The starting design was an antibody Fv directed against a thioredoxin family protein from Actinomycetota, possibly a single domain of it.

Target sequence: MGRFGATQAPRVVLYKAEGCHLCGRAKAQLAELRDELGFELVEIAIDSDPELESRYRELIPVVEIDGERVCTYYVQPEPFRRKLAAAQAAAETTGL

Starting design: VH: EVQLVESGGGLVKPGGSLKLSCAASGFTFSSDSMSWVRQTPEKRLELVAHIEGSGGTTYYPDTVKGRFTISRDNAKNTLYLQMSSLKSEDTAMYYCTRRRYPDRRFDYWGQGTTLTVSS VL: DIVMTQSHKFMSTSVGDRVSITCKASQDVIEAVAWYQQRPGQSPKLLIYSADYRATGVPDRFTGSGSGTDFTFTISSVQAEDLAVYYCQQLYETPYTFGGGTKLEIK

Structure prediction before any mutation:
């Protein structure tokens, strides 16, 4: 067994919309951070989903780590790193 | 076509009150956030109030907080600005404007209505 | 509050010239910058948003660029009707502050 049996990396979700140029910037920032820090990046478009539109329409781009909202409108790298590290630590304390 | 028409400006003494209105047409008013932006005699632009489409969330800069109240009547397609405790520094042209998203921008502006606060 | 500084209050140019107007933010605003044109006696009109995207119906001669703290608005070939004051605005965080404006005069 190699080191591939380690605990699951935190899931980072980017909520976005069609025609959102700042969502594209957030995606680029998150891709760069993913290459550095190692996490799963998932993109969810809010278009055509009334519940997601109601919840996120005025806030996008929105970033969540393991279901917890960490950024709205822009990714700030240093606060994001701290919140990701906390999520990584929490995952390690619950995994066996 | 989008139209925003402000009204209710005038001359007011310091400490007085005034209510501005903005009639909106040509778009689904309730879907969009709205703002009041003022232009001072020195031609400086300042956001003074913001309200989301539902009317639930508002924003005010510290310079007007507690004195100005933004509201909207989505059934009448009308935006309001209630102003009280007016100061000479509040003298300006007041614009009604639509804030677009997801990329934030003020894409339509009314013609403005003038408030003068003077003794 | 984020201060938006337009270092030139006035600029003079001629029809057909290329002109660039600058705006500097007091902190990183990423690409959350818009540019507005205000012609004499008119309200502001949106030209550019998110630093470099043209609003609907805005002619190709108007462009924007920049990221972070340094932003530029360019008119590639000035027309007589471009006589106006041009304002930048940051929309990164509230209050969404404006630059002081740059008046473009056409000779």
């Amino acid at each position: 067994m190699g080191r591939f049996g380690a605990t699951q990396a935190p899931r980072v979700v980017l909520y976005k919309a069609e025609g959102c140029h700042l969502c594209g910037r957030a995606k680029a920032q998150l891709a760069e951070l993913r290459d550095e820090l190692g996490f799963e990046l998932v993109e969810i478009a809010i278009d055509s989903d009334p519940e997601l539109e109601s919840r996120y329409r005025e806030l996008i781009p929105v970033v969540e780590i393991d279901g917890e909202r960490v950024c709205t409108y822009y990714v700030q790298p240093e606060p994001f790193r701290r919140k990701l590290a906390a999520a990584q630590a929490a995952a390690e304390t619950t995994g066996l | 076509e989008v139209q925003l028409v402000e009204s209710g400006g005038g001359l007011v003494k310091p400490g007085g009150s005034l209510k501005l209105s903005c009639a909106a047409s040509g778009f689904t008013f309730s879907s969009d956030s709205m703002s009041w932006v003022r232009q001072t005699p020195e031609k400086r632009l300042e956001l003074v109030a913001h309200i989301e489409g539902s009317g639930g969330t508002t924003y005010y800069p510290d310079t007007v907080k507690g004195r100005f109240t933004i509201s909207r009547d989505n059934a009448k397609n009308t935006l309001y600005l209630q102003m009280s405790s007016l100061k000479s520094e509040d003298t300006a042209m007041y614009y009604c404007t639509r804030r677009r998203y997801p990329d934030r921008r003020f894409d339509y502006w009314g013609q403005g209505t003038t408030l003068t606060v003077s003794s | 509050d984020i201060v938006m500084t337009q270092s030139h209050k006035f600029m003079s140019t001629s029809v057909g010239d290329r002109v660039s107007i600058t705006c500097k933010a007091s902190q990183d605003v990423i690409e959350a910058v818009a540019w507005y044109q205000q012609r004499p006696g008119q309200s502001p009109k949106l030209l550019i948003y998110s630093a470099d995207y043209r609003a609907t119906g805005v002619p190709d001669r108007f462009t924007g660029s920049g990221s972070g703290t340094d932003f530029t608005f360019t008119i590639s070939s000035v027309q007589a009707e471009d006589l106006a004051v041009y304002y930048c605005q940051q929309l990164y965080e509230t209050p969404y502050t404006f630059g002081g404006g740059t008046k473009l005069e056409i000779k």

Residues are numbered sequentially along each chain; those marked HC (heavy chain) or LC (light chain) belong to the binder, and all others to the target. The structures and binding effects described here, however plausible, were computed and not measured.

The heavy chain faced the target loop bearing Arg57 and Glu58. HC Ser31 hydrogen-bonded to Arg57 through a backbone contact, while HC Ser33, HC Glu52 and HC Arg99 surrounded Glu58. CDR-H3 reached across to Cys20, Ile60, Tyr73 and the helical residues His21 and Leu22. The light chain lay against His21, Arg25, Tyr73 and Tyr74.

## Design 1: HC 33 and 52

HC S33R + E52N replaced a serine hydrogen-bonded to Glu58 and a glutamate that lay against it despite their like charges. With these changes, predicted binding fell sharply. No reliable pose emerged, so the contacts offered no explanation, although arginine may have been too bulky for the site.

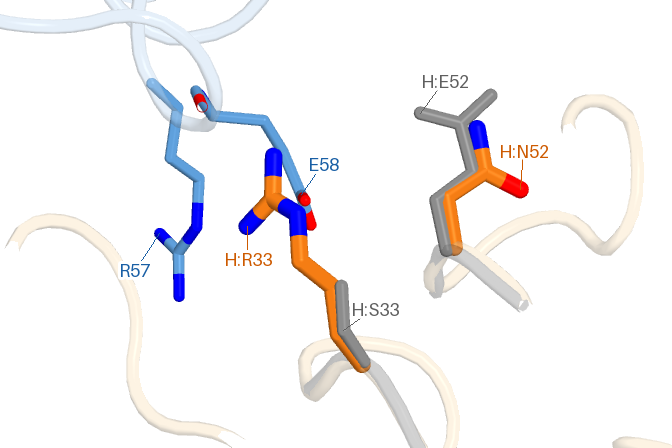
HC S33R + E52N laid onto the earlier pose near Arg57 and Glu58, with old side chains gray, new ones orange and target residues blue. The close-ups each come from a single predicted structure, whose polar contacts are dashed; some don't hold up in repeat predictions, and the text doesn't count them.

## Design 2: HC 53 and LC 50

HC G53L + LC S50L enlarged a glycine that grazed Glu58 and a serine that grazed His21 and Leu22. The modelled affinity rose, and this became the running best. LC Leu50 packed against His21, Leu22 and Arg25, while HC Leu53 only brushed Arg57. Covering the helix with a nonpolar side chain probably outweighed the loss of LC Tyr53's hydrogen bond to His21, though neither change was made alone.

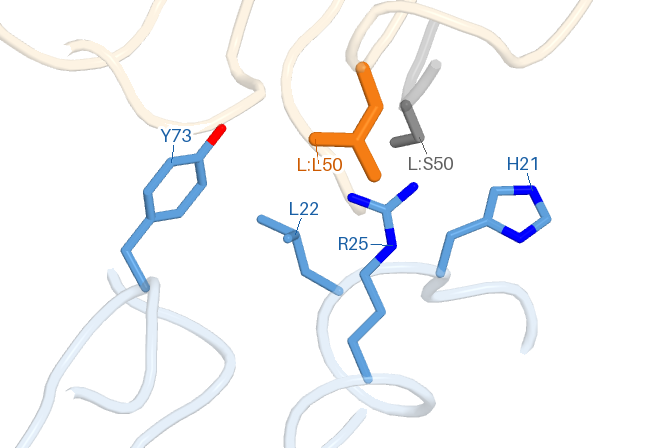
LC S50L beside His21, Leu22, Arg25 and Tyr73.

## Design 3: HC 53, LC 30 and 31

HC L53G + LC I30N + LC E31V removed the leucine near Arg57, an isoleucine packed on Tyr73 and Tyr74, and a glutamate salt-bridged to Arg25. The target was predicted to be engaged about as well as by the running best, which was retained. LC Asn30 kept contact with Tyr74 and LC Val31 rested on Arg25, suggesting that the salt bridge was dispensable or its loss was offset.

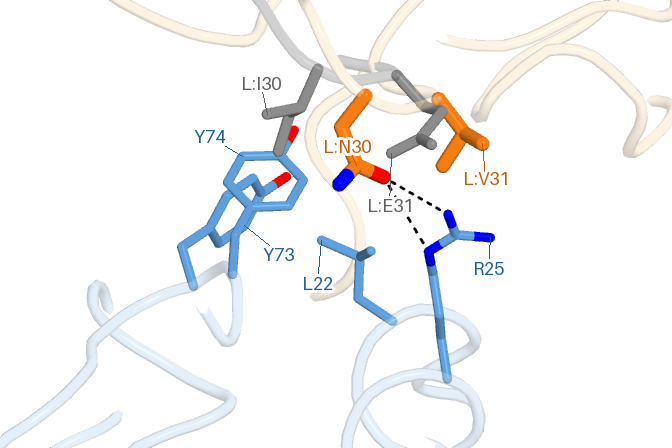
LC I30N + E31V with Leu22, Arg25, Tyr73 and Tyr74.

## Design 4: LC 31 and 50

LC E31Y + L50D exchanged the same glutamate and the leucine covering His21, Leu22 and Arg25. The modelled association deteriorated. LC Tyr31 packed on Arg25 and Tyr74 and hydrogen-bonded to Gln29, but LC Asp50 made only a backbone hydrogen bond with Arg25, and some heavy-chain contacts with Glu58 and Cys20 disappeared. A carboxylate was plausibly a poor substitute for leucine beside the nonpolar Leu22.

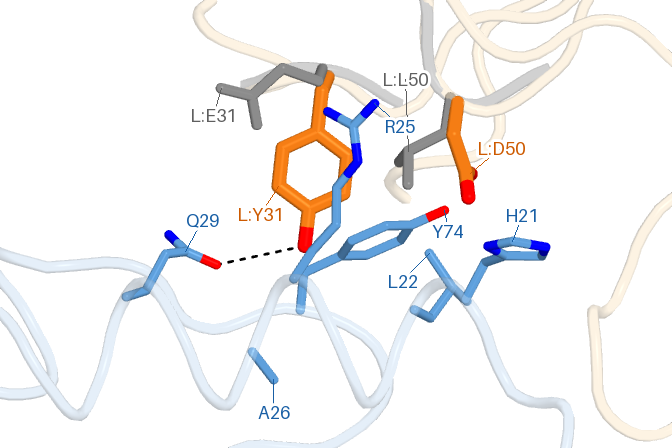
LC E31Y + L50D near His21, Leu22, Arg25, Gln29 and Tyr74, with the old binder laid onto the new pose.

## Design 5: HC 33, 52 and 99

HC S33G + E52N + R99L altered three neighbours of Glu58: its serine hydrogen-bond partner, the like-charged glutamate and an arginine that by now scarcely reached it. The combination was predicted to favor complex formation and became the running best. HC Gly33 and HC Asn52 touched Glu58 only lightly, and HC Leu99 made no lasting contact. Relief of charge repulsion was a reasonable explanation, but the three contributions could not be separated.

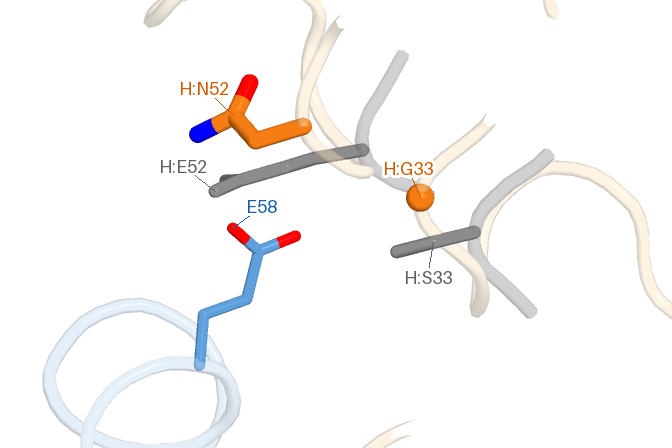
HC S33G + E52N beside Glu58.

## Design 6: HC 53

HC L53G removed a leucine that now packed on Glu58 and shared a backbone hydrogen bond with it. Computed binding persisted essentially unchanged, and the leucine was kept. Glycine made no stable contact, so this side chain apparently contributed little, which pointed to LC Leu50 as the likelier source of the gain in design 2.

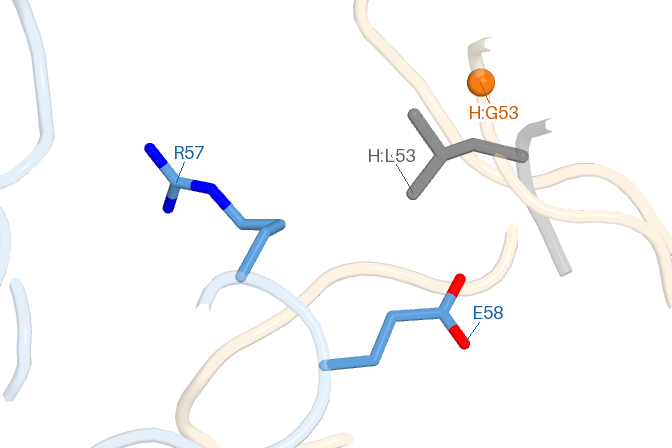
HC L53G near Arg57 and Glu58.

## Design 7: HC 101 and 102

HC Y101V + P102A shrank the tyrosine lying on Arg57 and Glu58 and the proline lying on Cys20 and Ile60. Predicted binding dropped steeply. HC Val101 touched Glu58 and Tyr73, and HC Ala102 retained only Ile60. The unchanged HC Asp103 lost its packing on Cys20 and His21 and its bond to the Leu22 backbone, suggesting that the ring and the rigid proline had held the loop in position.

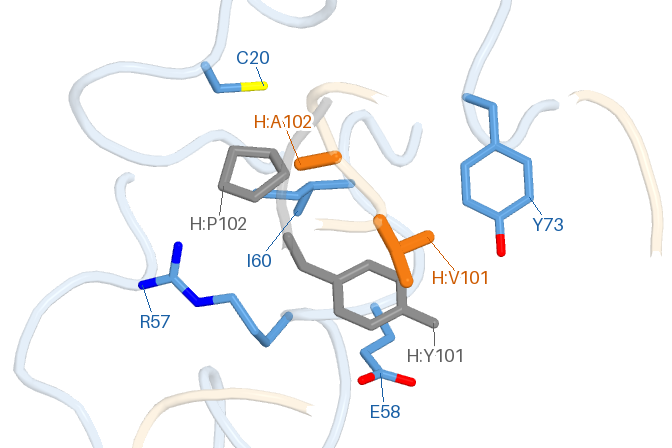
HC Y101V + P102A with Cys20, Arg57, Glu58, Ile60 and Tyr73.

## Design 8: HC 53, 102 and 104

HC L53N + P102I + R104Y replaced the leucine on Glu58, the same proline, and an arginine that packed on Tyr73 with a backbone hydrogen bond. The modelled affinity fell greatly. Yet HC Ile102 reached Cys20, Arg57 and Ile60, and HC Tyr104 hydrogen-bonded to Tyr73 and the Glu58 backbone. HC Asn53 only skimmed Glu58, and LC Tyr49 lost a bond to His21. These contacts hardly explained so large a decline; losing proline's constraint on the loop may have mattered.

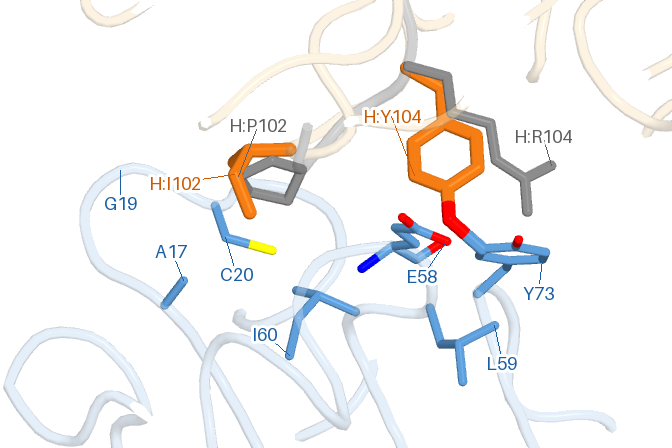
HC P102I + R104Y among Cys20, Glu58, Ile60 and Tyr73.

## Design 9: HC 33

HC G33R put a long, positive side chain in place of a glycine just touching Glu58. The target was predicted to be engaged less well than by the running best. The arginine did form a salt bridge with Glu58, but it also pressed against Arg57. Crowding or the neighbouring positive charge may have cost more than the ion pair returned, consistent with design 1.

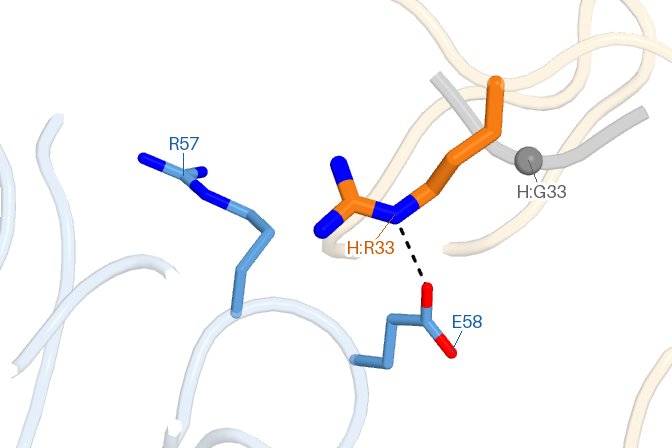
HC G33R against Arg57 and Glu58.

## Design 10: HC 101 and LC 94

HC Y101F + LC T94S took the hydroxyl from the ring on Arg57 and Glu58 and trimmed a threonine with no steady target contact. The modelled association held, and neither change was adopted. HC Phe101 preserved the packing and added a backbone hydrogen bond with Arg57, while LC Ser94 stayed out of the interface. The ring thus seemed more important than its hydroxyl.

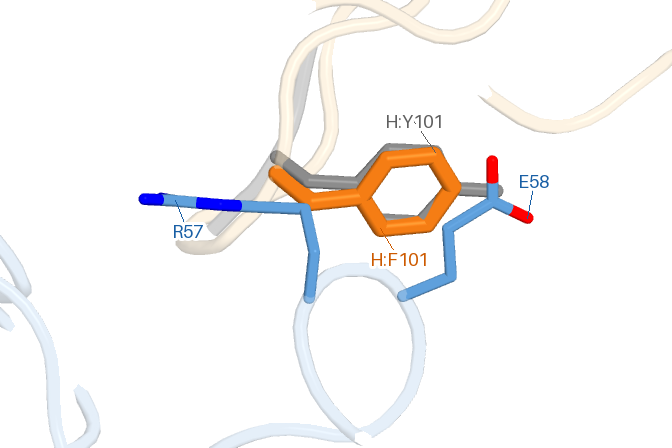
HC Y101F on Arg57 and Glu58.

## Design 11: LC 30 and 91

LC I30F + L91E changed the isoleucine on Tyr74 and a leucine in marginal contact with Tyr73. The pair was predicted to leave complex formation about unaffected and was not carried forward. LC Phe30 packed on both Tyr74 and Gln76, and LC Glu91 remained peripheral. This edge of the site appeared to accept a ring without rewarding it.

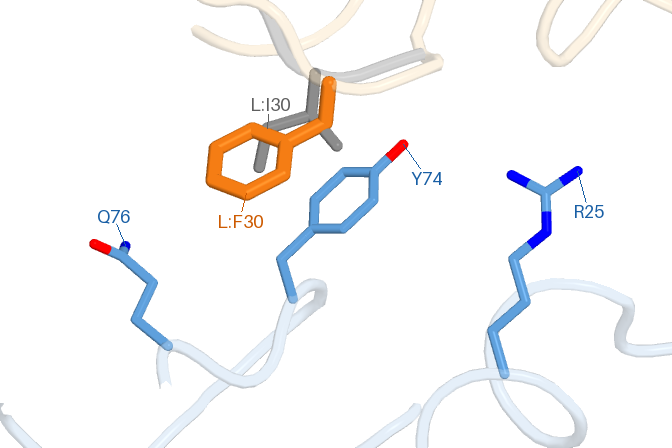
LC I30F near Arg25, Tyr74 and Gln76.

## Design 12: HC 101

HC Y101F was applied alone to the tyrosine on Arg57 and Glu58. Computed binding was about the same, so tyrosine stayed. Phenylalanine made the same contacts as in design 10, supporting the view that either flat ring could cover these two long side chains.

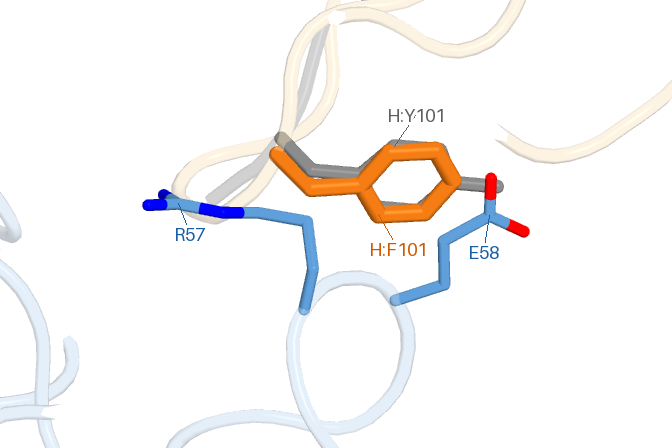
HC Y101F alone, beside Arg57 and Glu58.

## Design 13: HC 103 and 104, LC 53

HC D103W + HC R104V + LC Y53P replaced the arginine on Tyr73, a tyrosine on His21, and an aspartate that packed on Cys20 and His21 while hydrogen-bonding to the backbone of His21 and Leu22. Predicted binding went down drastically, and no dependable pose was found. The aspartate had probably capped the start of the helix, accepting bonds from exposed backbone amides as tryptophan cannot, but any of the three changes could have contributed.

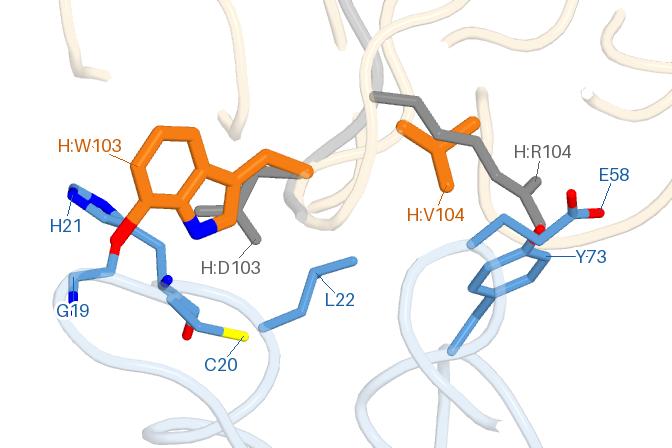
HC D103W + R104V near Cys20, His21, Leu22, Glu58 and Tyr73.

## Design 14: LC 31

LC E31V alone removed the glutamate salt-bridged to Arg25. The modelled affinity rose, making this the running best. Valine only brushed Leu22, Arg25 and Tyr74, so its contacts did not readily explain the gain. The ion pair may not have repaid the cost of shielding a carboxylate from water. In design 3, the accompanying changes or the different background might have masked this benefit.

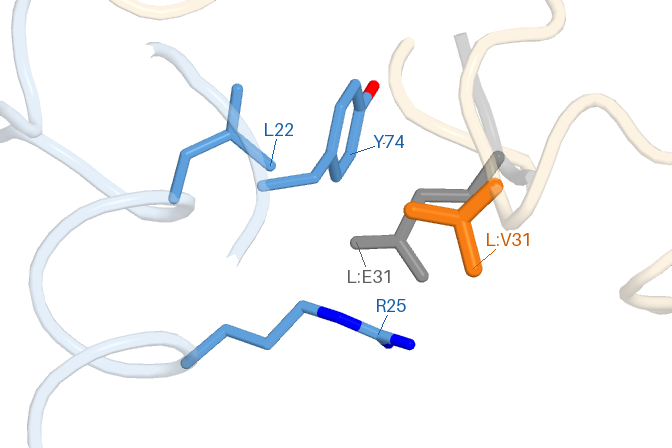
LC E31V beside Leu22, Arg25 and Tyr74.

## Design 15: HC 53 and LC 32

HC L53G + LC A32G stripped the side chains from the leucine on Glu58 and an alanine grazing Tyr74. The target was predicted to be engaged more weakly than by the running best. Neither glycine made appreciable contact, and HC Asn52 lost the hydrogen bond and packing it had acquired with Glu58. As HC L53G had been neutral in an earlier background, a loosened CDR-L1 was one possible cause.

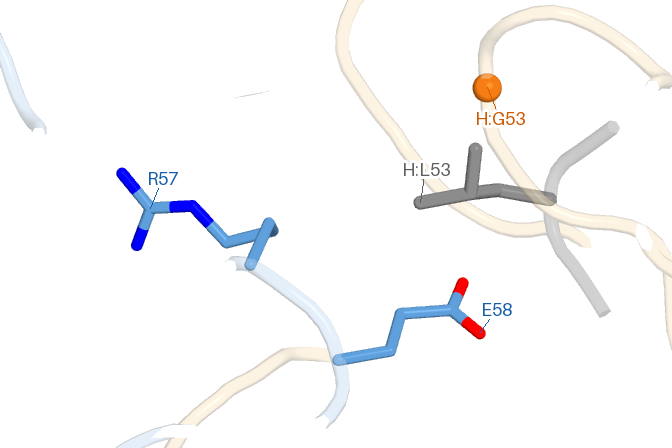
HC L53G next to Arg57 and Glu58.

## Design 16: HC 53, LC 30 and 53

HC L53N + LC I30W + LC Y53Q exchanged the residues packed on Glu58, Tyr74 and His21, respectively. The modelled association deteriorated severely. LC Trp30 spread over Leu22, Arg25 and Tyr74, and LC Gln53 still met His21, but HC Asn53 scarcely reached Glu58 and HC Asn52 again lost hold of it. The bulky tryptophan may have shifted the binder, or glutamine may have covered His21 less well than a ring.

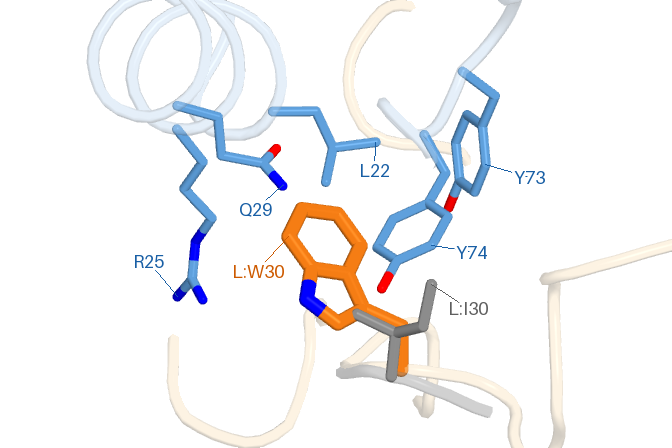
LC I30W with Leu22, Arg25, Gln29, Tyr73 and Tyr74.

## Design 17: HC 52 and 101, LC 50

HC N52R + HC Y101E + LC L50I replaced the asparagine bonded to Glu58, the tyrosine on Arg57 and Glu58, and the leucine on Leu22. The set was predicted to disfavor complex formation strongly. LC Ile50 still packed on Leu22, but HC Arg52 lay on Glu58 without a hydrogen bond, and HC Glu101 brought a negative charge close to it. Trading an aromatic ring for repulsion was the most plausible cause.

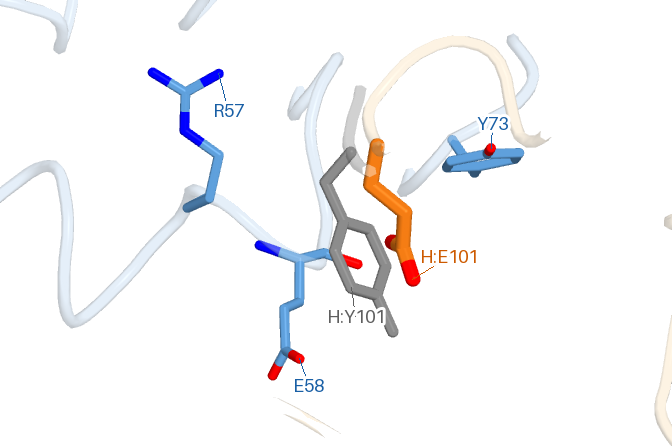
HC Y101E near Arg57, Glu58 and Tyr73.

## The resulting design

Design 14 was the best overall, with a confidently modelled interface and far better predicted binding than the start. It carried HC S33G + E52N + G53L + R99L and LC E31V + S50L.

Final design: VH: EVQLVESGGGLVKPGGSLKLSCAASGFTFSSDGMSWVRQTPEKRLELVAHINLSGGTTYYPDTVKGRFTISRDNAKNTLYLQMSSLKSEDTAMYYCTRLRYPDRRFDYWGQGTTLTVSS VL: DIVMTQSHKFMSTSVGDRVSITCKASQDVIVAVAWYQQRPGQSPKLLIYLADYRATGVPDRFTGSGSGTDFTFTISSVQAEDLAVYYCQQLYETPYTFGGGTKLEIK

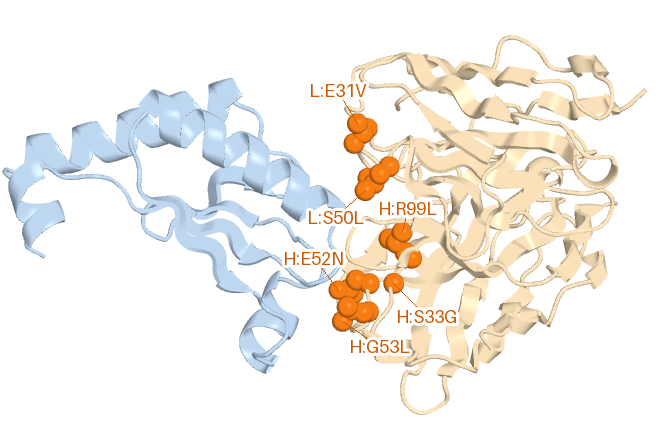
The whole final complex, with the target pale blue, the binder pale orange and side chains that differ from the start shown as orange spheres.

The predictions favored an interface built around CDR-H3: tyrosine or phenylalanine at HC 101 over Arg57 and Glu58, proline at HC 102 against Cys20 and Ile60, aspartate at HC 103 on the His21 and Leu22 backbone, and arginine at HC 104 on Tyr73. Every design that altered this stretch beyond exchanging the ring fared far worse, though always with several changes at once.

Around Glu58, the predictions favored small, neutral residues, namely glycine at HC 33 and asparagine at HC 52. Along the helix, they favored leucine at LC 50 and valine at LC 31, with LC Tyr49 and LC Tyr53 against His21. Isoleucine or phenylalanine at LC 30, together with LC Tyr92, covered Tyr74. The features to avoid appeared to be acidic side chains beside Glu58 or at LC 50, arginine at HC 33, and salt bridges or bulk added merely to increase contact, which did not reliably improve predicted binding.